The target is a toxin from Nitrospirota, possibly a single domain of a larger protein. Its binding site is a largely hydrophobic patch of strands and loops, bordered by charged side chains. The binder is a 125-residue nanobody, numbered sequentially along its chain rather than by an antibody scheme. All structures and binding effects here were computed, not measured.

Target sequence: MVVNWDNDKNLQLKKERDITFEQVLIAIETGGLLDILDHPSKEGYPDQVVFLVRVNDYVYAVPTVIKKEEFFLKTIYPSRKYTDLYLPGNRRKKYED

Starting nanobody: QVQLVESGGGSVQAGGSLRLSCAASGNTPGVHVMGWFRQGPGKEREGVASILIKGDITYYTDSVKGRFTISQDNAKNTIYLQMNSLKPEDTAMYFCAGLTLLGLGDLAVSSALYWGRGTQVTVSS

Modelled complex:
Amino acid sequence: MVVNWDNDKNLQLKKERDITFEQVLIAIETGGLLDILDHPSKEGYPDQVVFLVRVNDYVYAVPTVIKKEEFFLKTIYPSRKYTDLYLPGNRRKKYED
Amino acid sequence: QVQLVESGGGSVQAGGSLRLSCAASGNTPGVHVMGWFRQGPGKEREGVASILIKGDITYYTDSVKGRFTISQDNAKNTIYLQMNSLKPEDTAMYFCAGLTLLGLGDLAVSSALYWGRGTQVTVSS
């Protein structure tokens, strides 16, 4: 499988959220993939999953389209919920809720 | 320690069906995909089918599409291979494997982190 993303979206994520798809890919390859969830709207998105990925002591939700031979990373959401769940006692607040 | 235990192999006539099972026990760090591989006499081991453990997304090698179905029961840490319309060419030792995430769809031996001992499937004409 190869991993792809939209380059304009990646630039936007870096500017607005201080996170990139390259950081997500590195985390996946280095043991940072914590879980894979069904997409919340599975009926509308049957080929999509959500990767839960740890980067820099924070957990991100990464909606991903799975196609033949490709993982397409759509975006990166910081997740306070899953950061509290997987990294208990982490008091670093990178993002306001 | 990780153990993958296959069962359900046997002999069957062409056109018949078999269902393989693979039960996983122990910790499987780095495993996000389960797969079935096979090795026929004098041949290299090849991927047959794979499944994403947390997502039920499946892939098949072309020669088995429409005949074989991979499935899982996460409560039992078990995967299955339903093999229908069996052909003599399907005769092989079948192996269960635990794979890395990027092993989904590749069906590549190099993506396997853990292997079972295998179960023999023999299809007579």
């Amino acid at each position: 499988m190869v991993v792809n993303w939209d380059n304009d979206k990646n630039l936007q994520l870096k500017k607005e959220r201080d996170i990139t798809f390259e950081q997500v890919l590195i985390a996946i390859e280095t043991g940072g993939l914590l879980d894979i969830l069904d997409h919340p709207s599975k009926e509308g998105y049957p080929d999509q999953v959500v990767f839960l990925v740890r980067v820099n002591d924070y957990v991100y939700a990464v909606p991903t389209v799975i196609k033949k031979e490709e993982f397409f990373l759509k975006t990166i959401y910081p997740s306070r919920k899953y950061t509290d769940l997987y990294l208990p006692g982490n008091r670093r607040k990178k993002y306001e809720d | 320690q990780v153990q993958l235990v296959e069962s359900g192999g046997g002999s069957v006539q062409a056109g018949g069906s078999l269902r393989l099972s693979c039960a996983a026990s122990g910790n499987t760090p780095g495993v996000h995909v389960m797969g079935w591989f096979r090795q026929g006499p004098g041949k290299e081991r090849e991927g047959v089918a794979s499944i994403l453990i947390k997502g039920d997304i499946t892939y098949y090698t072309d020669s088995v599409k429409g005949r074989f179905t991979i499935s899982q029961d996460n409560a039992k840490n078990t995967i299955y291979l339903q093999m229908n319309s069996l052909k003599p060419e399907d005769t092989a030792m079948y192996f269960c494997a635990g794979l890395t995430l990027l092993g989904l769809g590749d069906l590549a031996v190099s993506s396997a982190l853990y292997w079972g001992r295998g179960t023999q499937v023999t299809v007579s004409s």

At the start, the nanobody's CDR1 touched target Leu33, while CDR2 reached target Asp35, Ile36 and the stretch from Ile66 to Lys68. CDR3 laid three leucines against target Phe71 and hydrogen-bonded to the backbone of target Met1. Each round swapped residues in the working design, the best nanobody up to that point, and was compared with it.

## Round 1: Leu101Asp, Leu102Pro, Leu104Trp

Taken together, these CDR3 swaps appeared to disfavor predicted binding and were dropped. All three leucines had rested on target Phe71, with Leu101 also touching target Leu33 and Phe51, and Leu102 making a backbone hydrogen bond to target Met1. The variant could not be placed reliably. Burying a carboxylate, losing a backbone NH to proline or adding a bulky indole could each have been responsible.

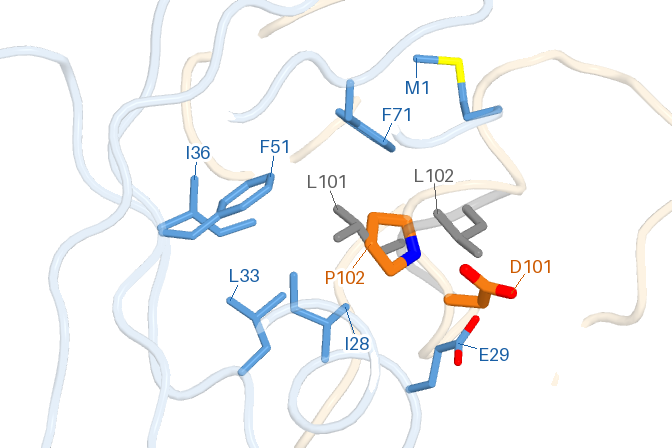
Leu102Pro and Leu101Asp laid onto the earlier pose near target Met1, Leu33, Phe51 and Phe71, with old side chains gray, new ones orange and target residues blue. Only one of the repeated predictions is pictured each time, with dashes for its possible hydrogen bonds; the text follows the consensus of the predictions, so the two can differ.

## Round 2: Tyr59Asp

This CDR2 swap seemed to hurt modelled binding and was not kept. Tyr59 had lain against target Lys68 and hydrogen-bonded to the backbone of target Lys67. With aspartate, no dependable pose emerged. An acid might seem suited to two lysines, but this short one probably lacked the ring's reach and packing surface.

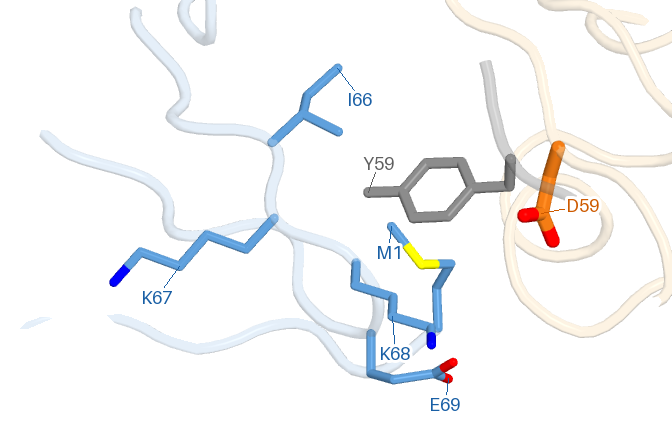
Tyr59Asp beside target Ile66, Lys67, Lys68 and Glu69.

## Round 3: Gly55Asp, Leu104Asp, Asp106Glu

These swaps in CDR2 and CDR3 strongly disfavored predicted binding and were discarded. Gly55 had made no lasting contact, Leu104 had touched target Phe71, and Asp106 had bonded to the backbone of target Met1. The variant's position was uncertain. Putting a charge against Phe71 was a plausible cause, though it was not tested alone.

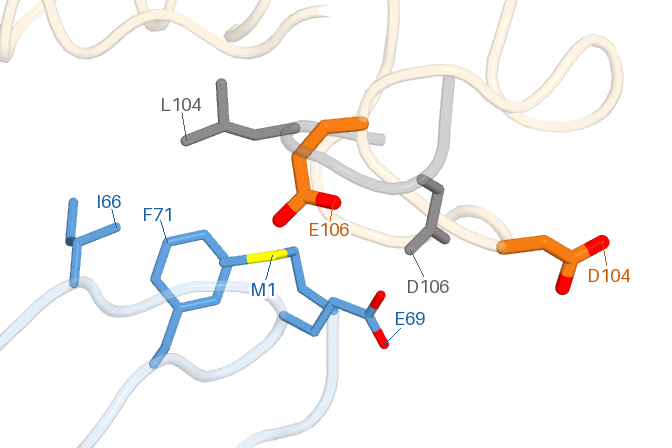
Asp106Glu and Leu104Asp laid onto the earlier pose near target Met1, Ile66, Glu69 and Phe71.

## Round 4: Asp106Ser

With Asp106Ser in CDR3, computed binding held steady, and the working design stayed as it was. Serine gave up the hydrogen bond to the backbone of target Met1 and found no other regular partner. That bond apparently contributed little.

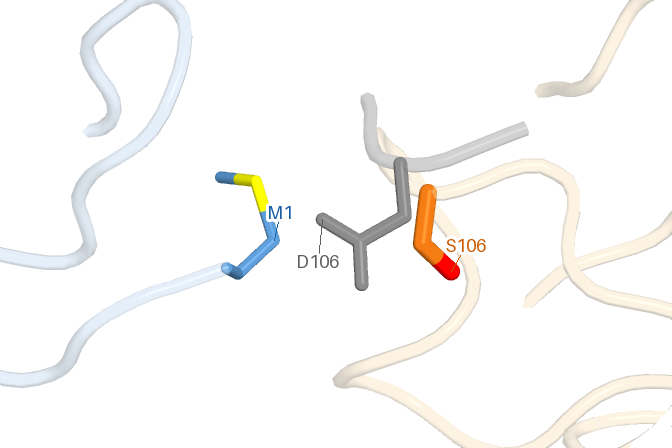
Asp106Ser beside target Met1.

## Round 5: His32Met, Tyr59Gln, Leu104Phe

These swaps, one per CDR, were predicted to make the nanobody a looser binder and were set aside. The original residues had touched target Leu33, the Lys67–Lys68 pair and Phe71, respectively. No trustworthy pose resulted, so the loss could not be traced to any one swap.

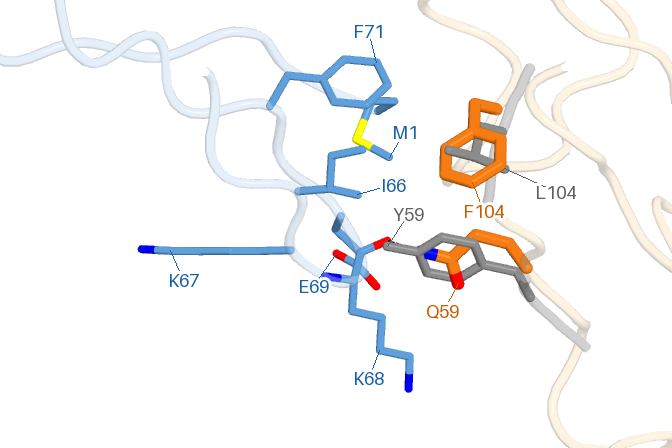
Tyr59Gln and Leu104Phe near target Lys67, Lys68 and Phe71.

## Round 6: Leu102Arg

Taken on its own, this CDR3 swap appeared binding-neutral in the prediction and was not adopted. Leucine's contact with target Phe71 and its backbone bond to target Met1 gave way to a salt bridge with target Glu29. The new ion pair may have roughly repaid what was lost.

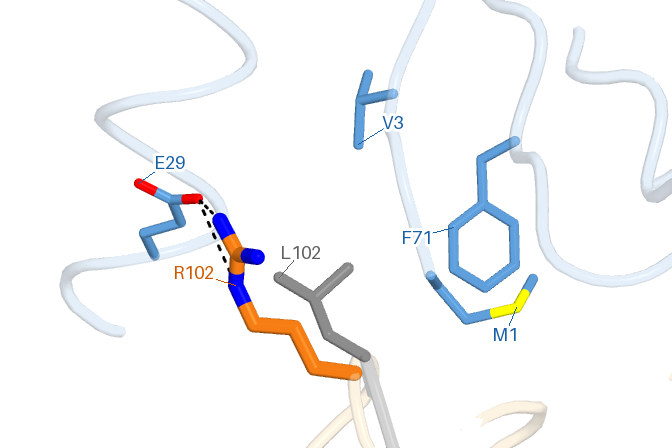
Leu102Arg among target Met1, Val3, Glu29 and Phe71.

## Round 7: His32Glu, Lys54Thr, Leu104Met

This trio seemed to hurt predicted binding badly and was dropped. His32 had touched target Leu33, Lys54 had formed a salt bridge with target Asp35, and Leu104 had met target Phe71. The variant had no reliable pose. Removing a positive charge and adding a negative one near Asp35 may have been costly, but the swaps were not separated.

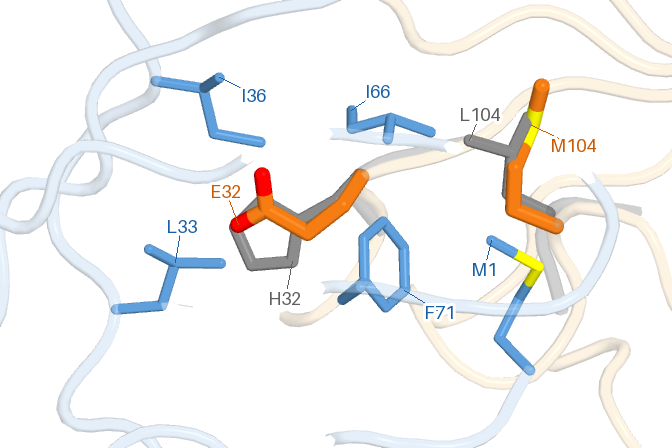
His32Glu and Leu104Met laid onto the earlier pose near target Leu33, Ile36 and Phe71.

## Round 8: Leu52Arg, Ile57Leu, Tyr59Glu

These CDR2 swaps had a neutral influence on modelled binding and were not carried forward. Arg52 only grazed target Ile36, where leucine had packed, and positions 57 and 59 let go of target Ile66, Lys67 and Lys68. The nanobody shifted, losing Lys54's salt bridge and Leu104's contact with target Phe71.

In exchange, Lys54 bonded to the backbone of target Ile36, Leu101 reached that same residue, and Thr100 met target Glu29. This rearrangement may explain why an acid at position 59 was tolerated here, unlike in round 2.

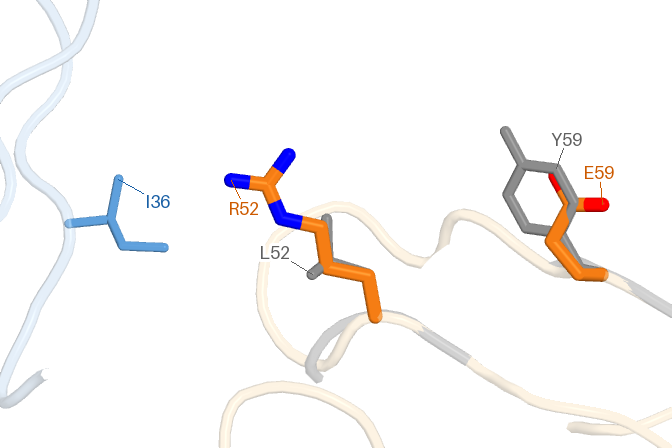
Tyr59Glu and Leu52Arg with target Ile36, the old binder laid onto the new pose.

## Round 9: His32Phe

With His32Phe in CDR1, predicted binding improved, and the variant became the working design. Histidine had touched only target Leu33, whereas phenylalanine covered Leu33, Leu34 and Ile36. A slightly larger, nonpolar ring probably suited this aliphatic surface better.

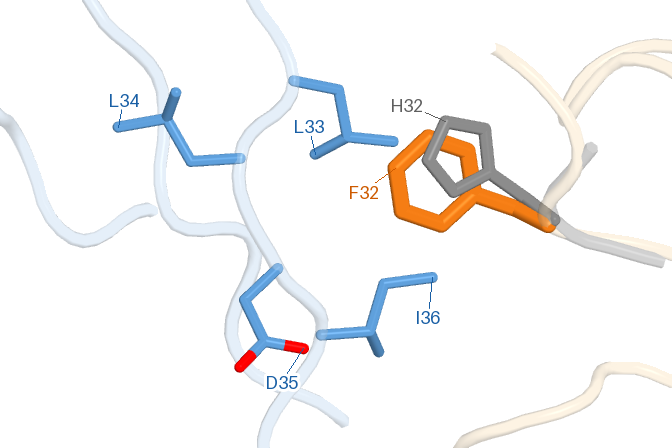
His32Phe against target Leu33, Leu34, Asp35 and Ile36.

## Round 10: Leu52Arg, Gly55Lys, Leu101Met

These CDR2 and CDR3 swaps were predicted to make a much looser binder and were discarded. Leu52 had rested on target Ile36, Gly55 had brushed target Lys42, and Leu101 had sat among target Leu33, Phe51 and Phe71. The variant could not be positioned with confidence. Arg52 had been tolerated in round 8, but with different partners and a shifted pose, so the cause stayed open.

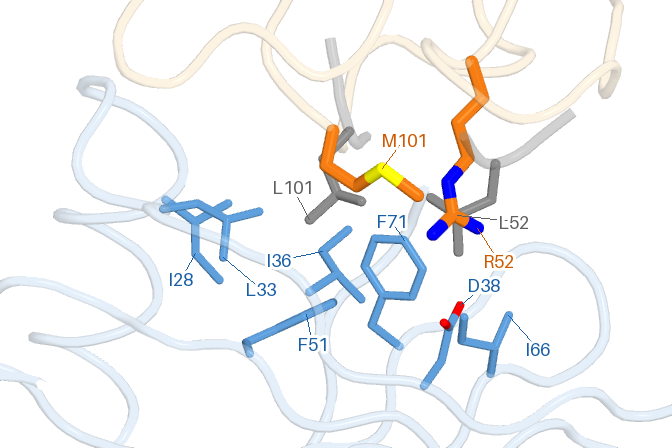
Leu101Met and Leu52Arg near target Leu33, Ile36, Phe51 and Phe71.

## Round 11: Gly105Ala

Taken on its own, this CDR3 swap appeared to favor computed binding, and it joined Phe32 in the working design. Glycine had scarcely reached target Met1, while alanine packed against Met1 and Glu69. Leu104 also gained contact with Met1. The methyl group probably filled a small gap and may have steadied the loop, outweighing the loss of Lys54's contact with target Ile36 and Tyr59's bond to target Lys67.

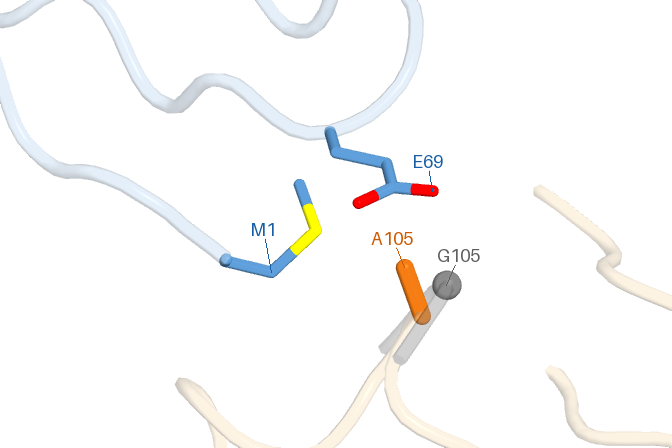
Gly105Ala beside target Met1 and Glu69.

## Round 12: Ile53Thr, Gly103Ala, Leu104Phe

These CDR2 and CDR3 swaps seemed to hurt predicted binding and were not kept. Position 53 lost its faint touch on target Ile36, and position 103 made no steady contact either way. Phe104 added target Ile66 to leucine's partners, Met1 and Phe71, and Lys54 regained target Ile36. However, Tyr59 lost its packing and backbone hydrogen bond at target Lys68, perhaps because the larger ring displaced it.

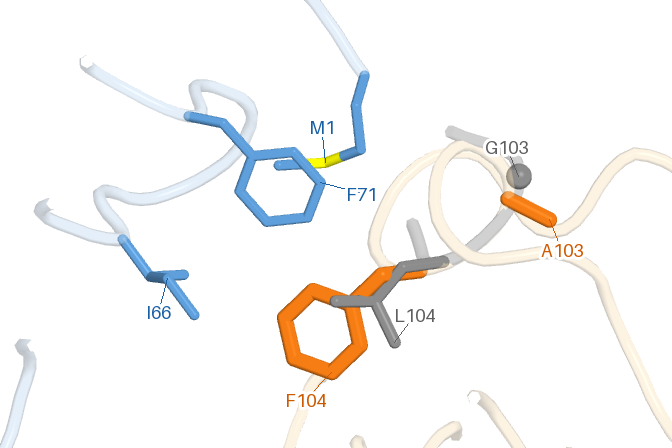
Leu104Phe and Gly103Ala near target Met1, Ile66 and Phe71.

## Round 13: Leu104Phe

Alone, this CDR3 swap strongly disfavored modelled binding and was dropped. The ring again reached target Ile66 as well as Met1 and Phe71, and Lys54 again touched target Ile36. Hydrogen bonds from Tyr59 to target Lys68 and from Leu102 to target Met1 disappeared. Phenylalanine probably fitted this space poorly despite touching more residues. The contacts did not clearly explain why the loss was larger than in round 12.

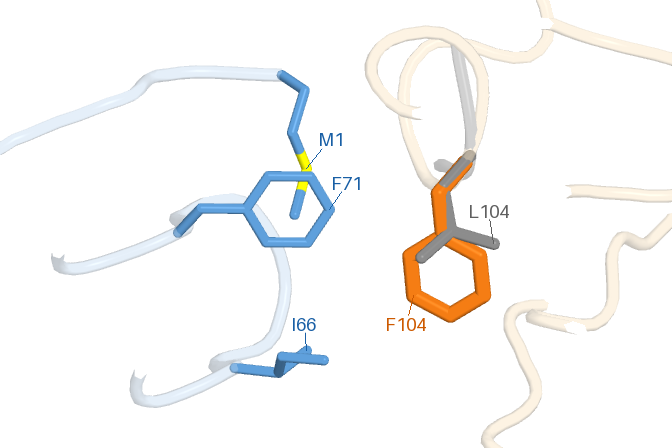
Leu104Phe against target Met1, Ile66 and Phe71.

## Round 14: Ala105Tyr

With Ala105Tyr in CDR3, predicted binding deteriorated, so alanine stayed. Tyrosine kept target Met1 and Glu69 and added Ile66 and Phe71, while Lys54 picked up target Ile36. Meanwhile Tyr59 traded target Lys68 for Glu69, and Leu102 lost its backbone bond to target Met1. The space seemed to suit a methyl group but to take a ring only at its neighbors' expense.

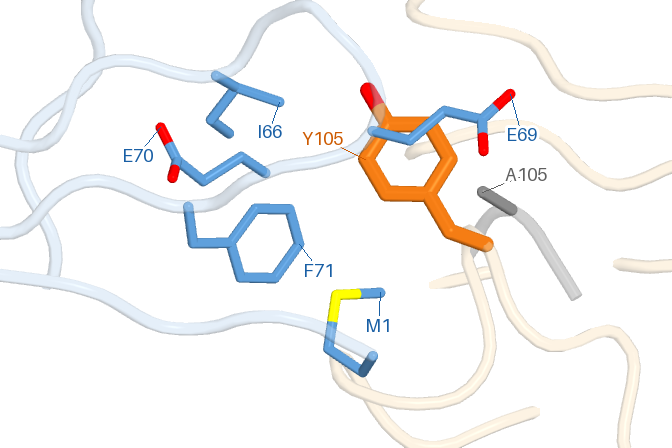
Ala105Tyr among target Met1, Ile66, Glu69 and Phe71.

## Round 15: Asp106Gln

This CDR3 swap was predicted to leave the nanobody neither tighter nor looser, and aspartate was retained. Glutamine merely brushed target Met1 instead of bonding to its backbone, while Tyr59 gained contact with Met1 and Lys54 with target Ile36. As in round 4, the aspartate's bond looked dispensable.

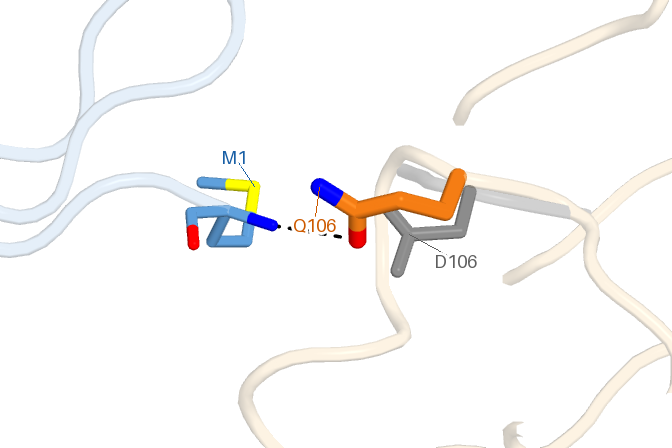
Asp106Gln beside target Met1.

## Round 16: Phe32Asn

Taken on its own, this CDR1 swap appeared to disfavor predicted binding sharply and was discarded. Phenylalanine had spanned target Leu33 through Ile36. Asparagine touched only Leu33 and Ile36, although it bonded to the Leu33 backbone.

Lys54 switched its salt bridge from target Asp35 to Asp38 and touched target Ile36, Thr58 gained a hydrogen bond to target Lys68, and Leu102 lost both target Met1 and Phe71. The new polar contacts apparently could not replace the ring's broad nonpolar cover.

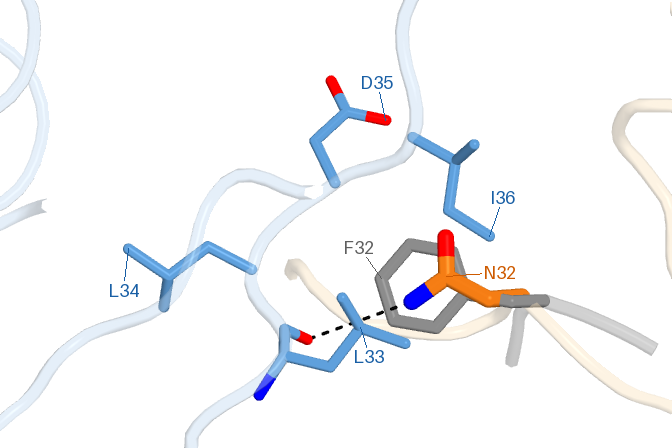
Phe32Asn against target Leu33, Leu34, Asp35 and Ile36.

## Round 17: Pro29Ser, Gly55Val, Ser111Ala

These swaps, one per CDR, seemed to help predicted binding, and all entered the working design. Val55 packed against target Val49, which glycine had only skimmed. Ser29 lightly touched target Leu34, where proline had made no lasting contact, and position 111 still had no regular partner. The valine's hydrophobic contact was the likeliest contributor, but no variant isolated it.

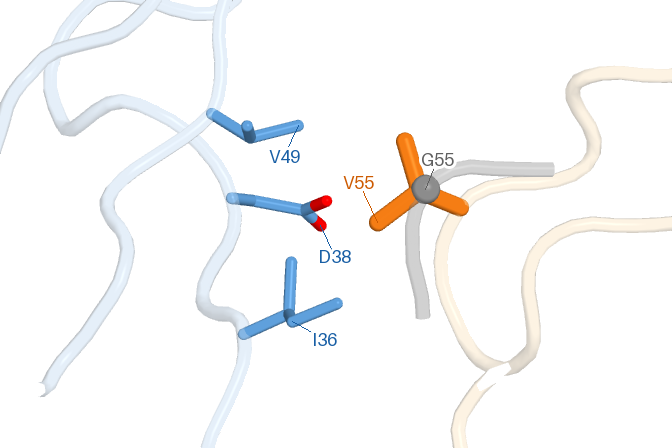
Gly55Val near target Ile36, Asp38 and Val49.

## The resulting design

The best design came from round 17 and carried Pro29Ser, His32Phe, Gly55Val, Gly105Ala and Ser111Ala. It was predicted to bind far better than the starting nanobody, with moderate confidence in the modelled interface.

Final nanobody: QVQLVESGGGSVQAGGSLRLSCAASGNTSGVFVMGWFRQGPGKEREGVASILIKVDITYYTDSVKGRFTISQDNAKNTIYLQMNSLKPEDTAMYFCAGLTLLGLADLAVSAALYWGRGTQVTVSS

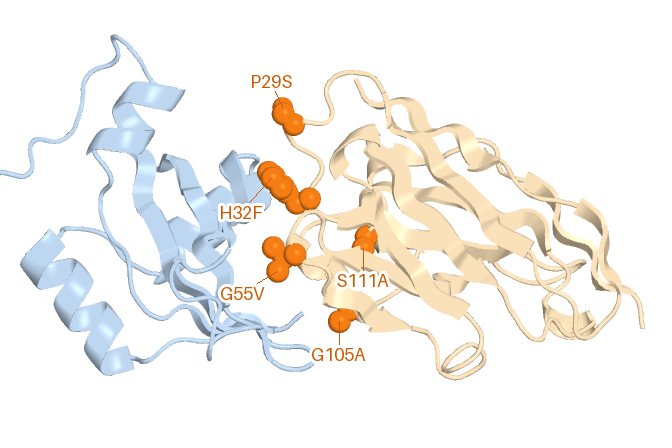
The whole final complex, with the target pale blue, the binder pale orange and side chains that differ from the start as orange spheres.

## What this target wants

The predictions favored nonpolar side chains of the right size. On the nanobody, the clearest cases were phenylalanine at 32, covering target Leu33 through Ile36, and alanine at 105, against target Met1 and Glu69. Leucines at 101, 102 and 104 surrounded target Phe71, although 102 also tolerated an arginine paired with target Glu29.

In CDR2, the favored design placed Leu52, Val55 and Ile57 on target Ile36, Val49 and Ile66, respectively. Lys54 paired with target Asp35, and Tyr59 held target Lys68. Position 106 accepted serine or glutamine without a predicted gain.

The predictions argued against aromatic rings at 104 or 105, asparagine at 32 and aspartate at 59. Charges at 55, 101 or 104 also looked unfavorable, though they were tried only alongside other swaps. Touching more target residues brought no predicted benefit when a bulky side chain unsettled the contacts around it.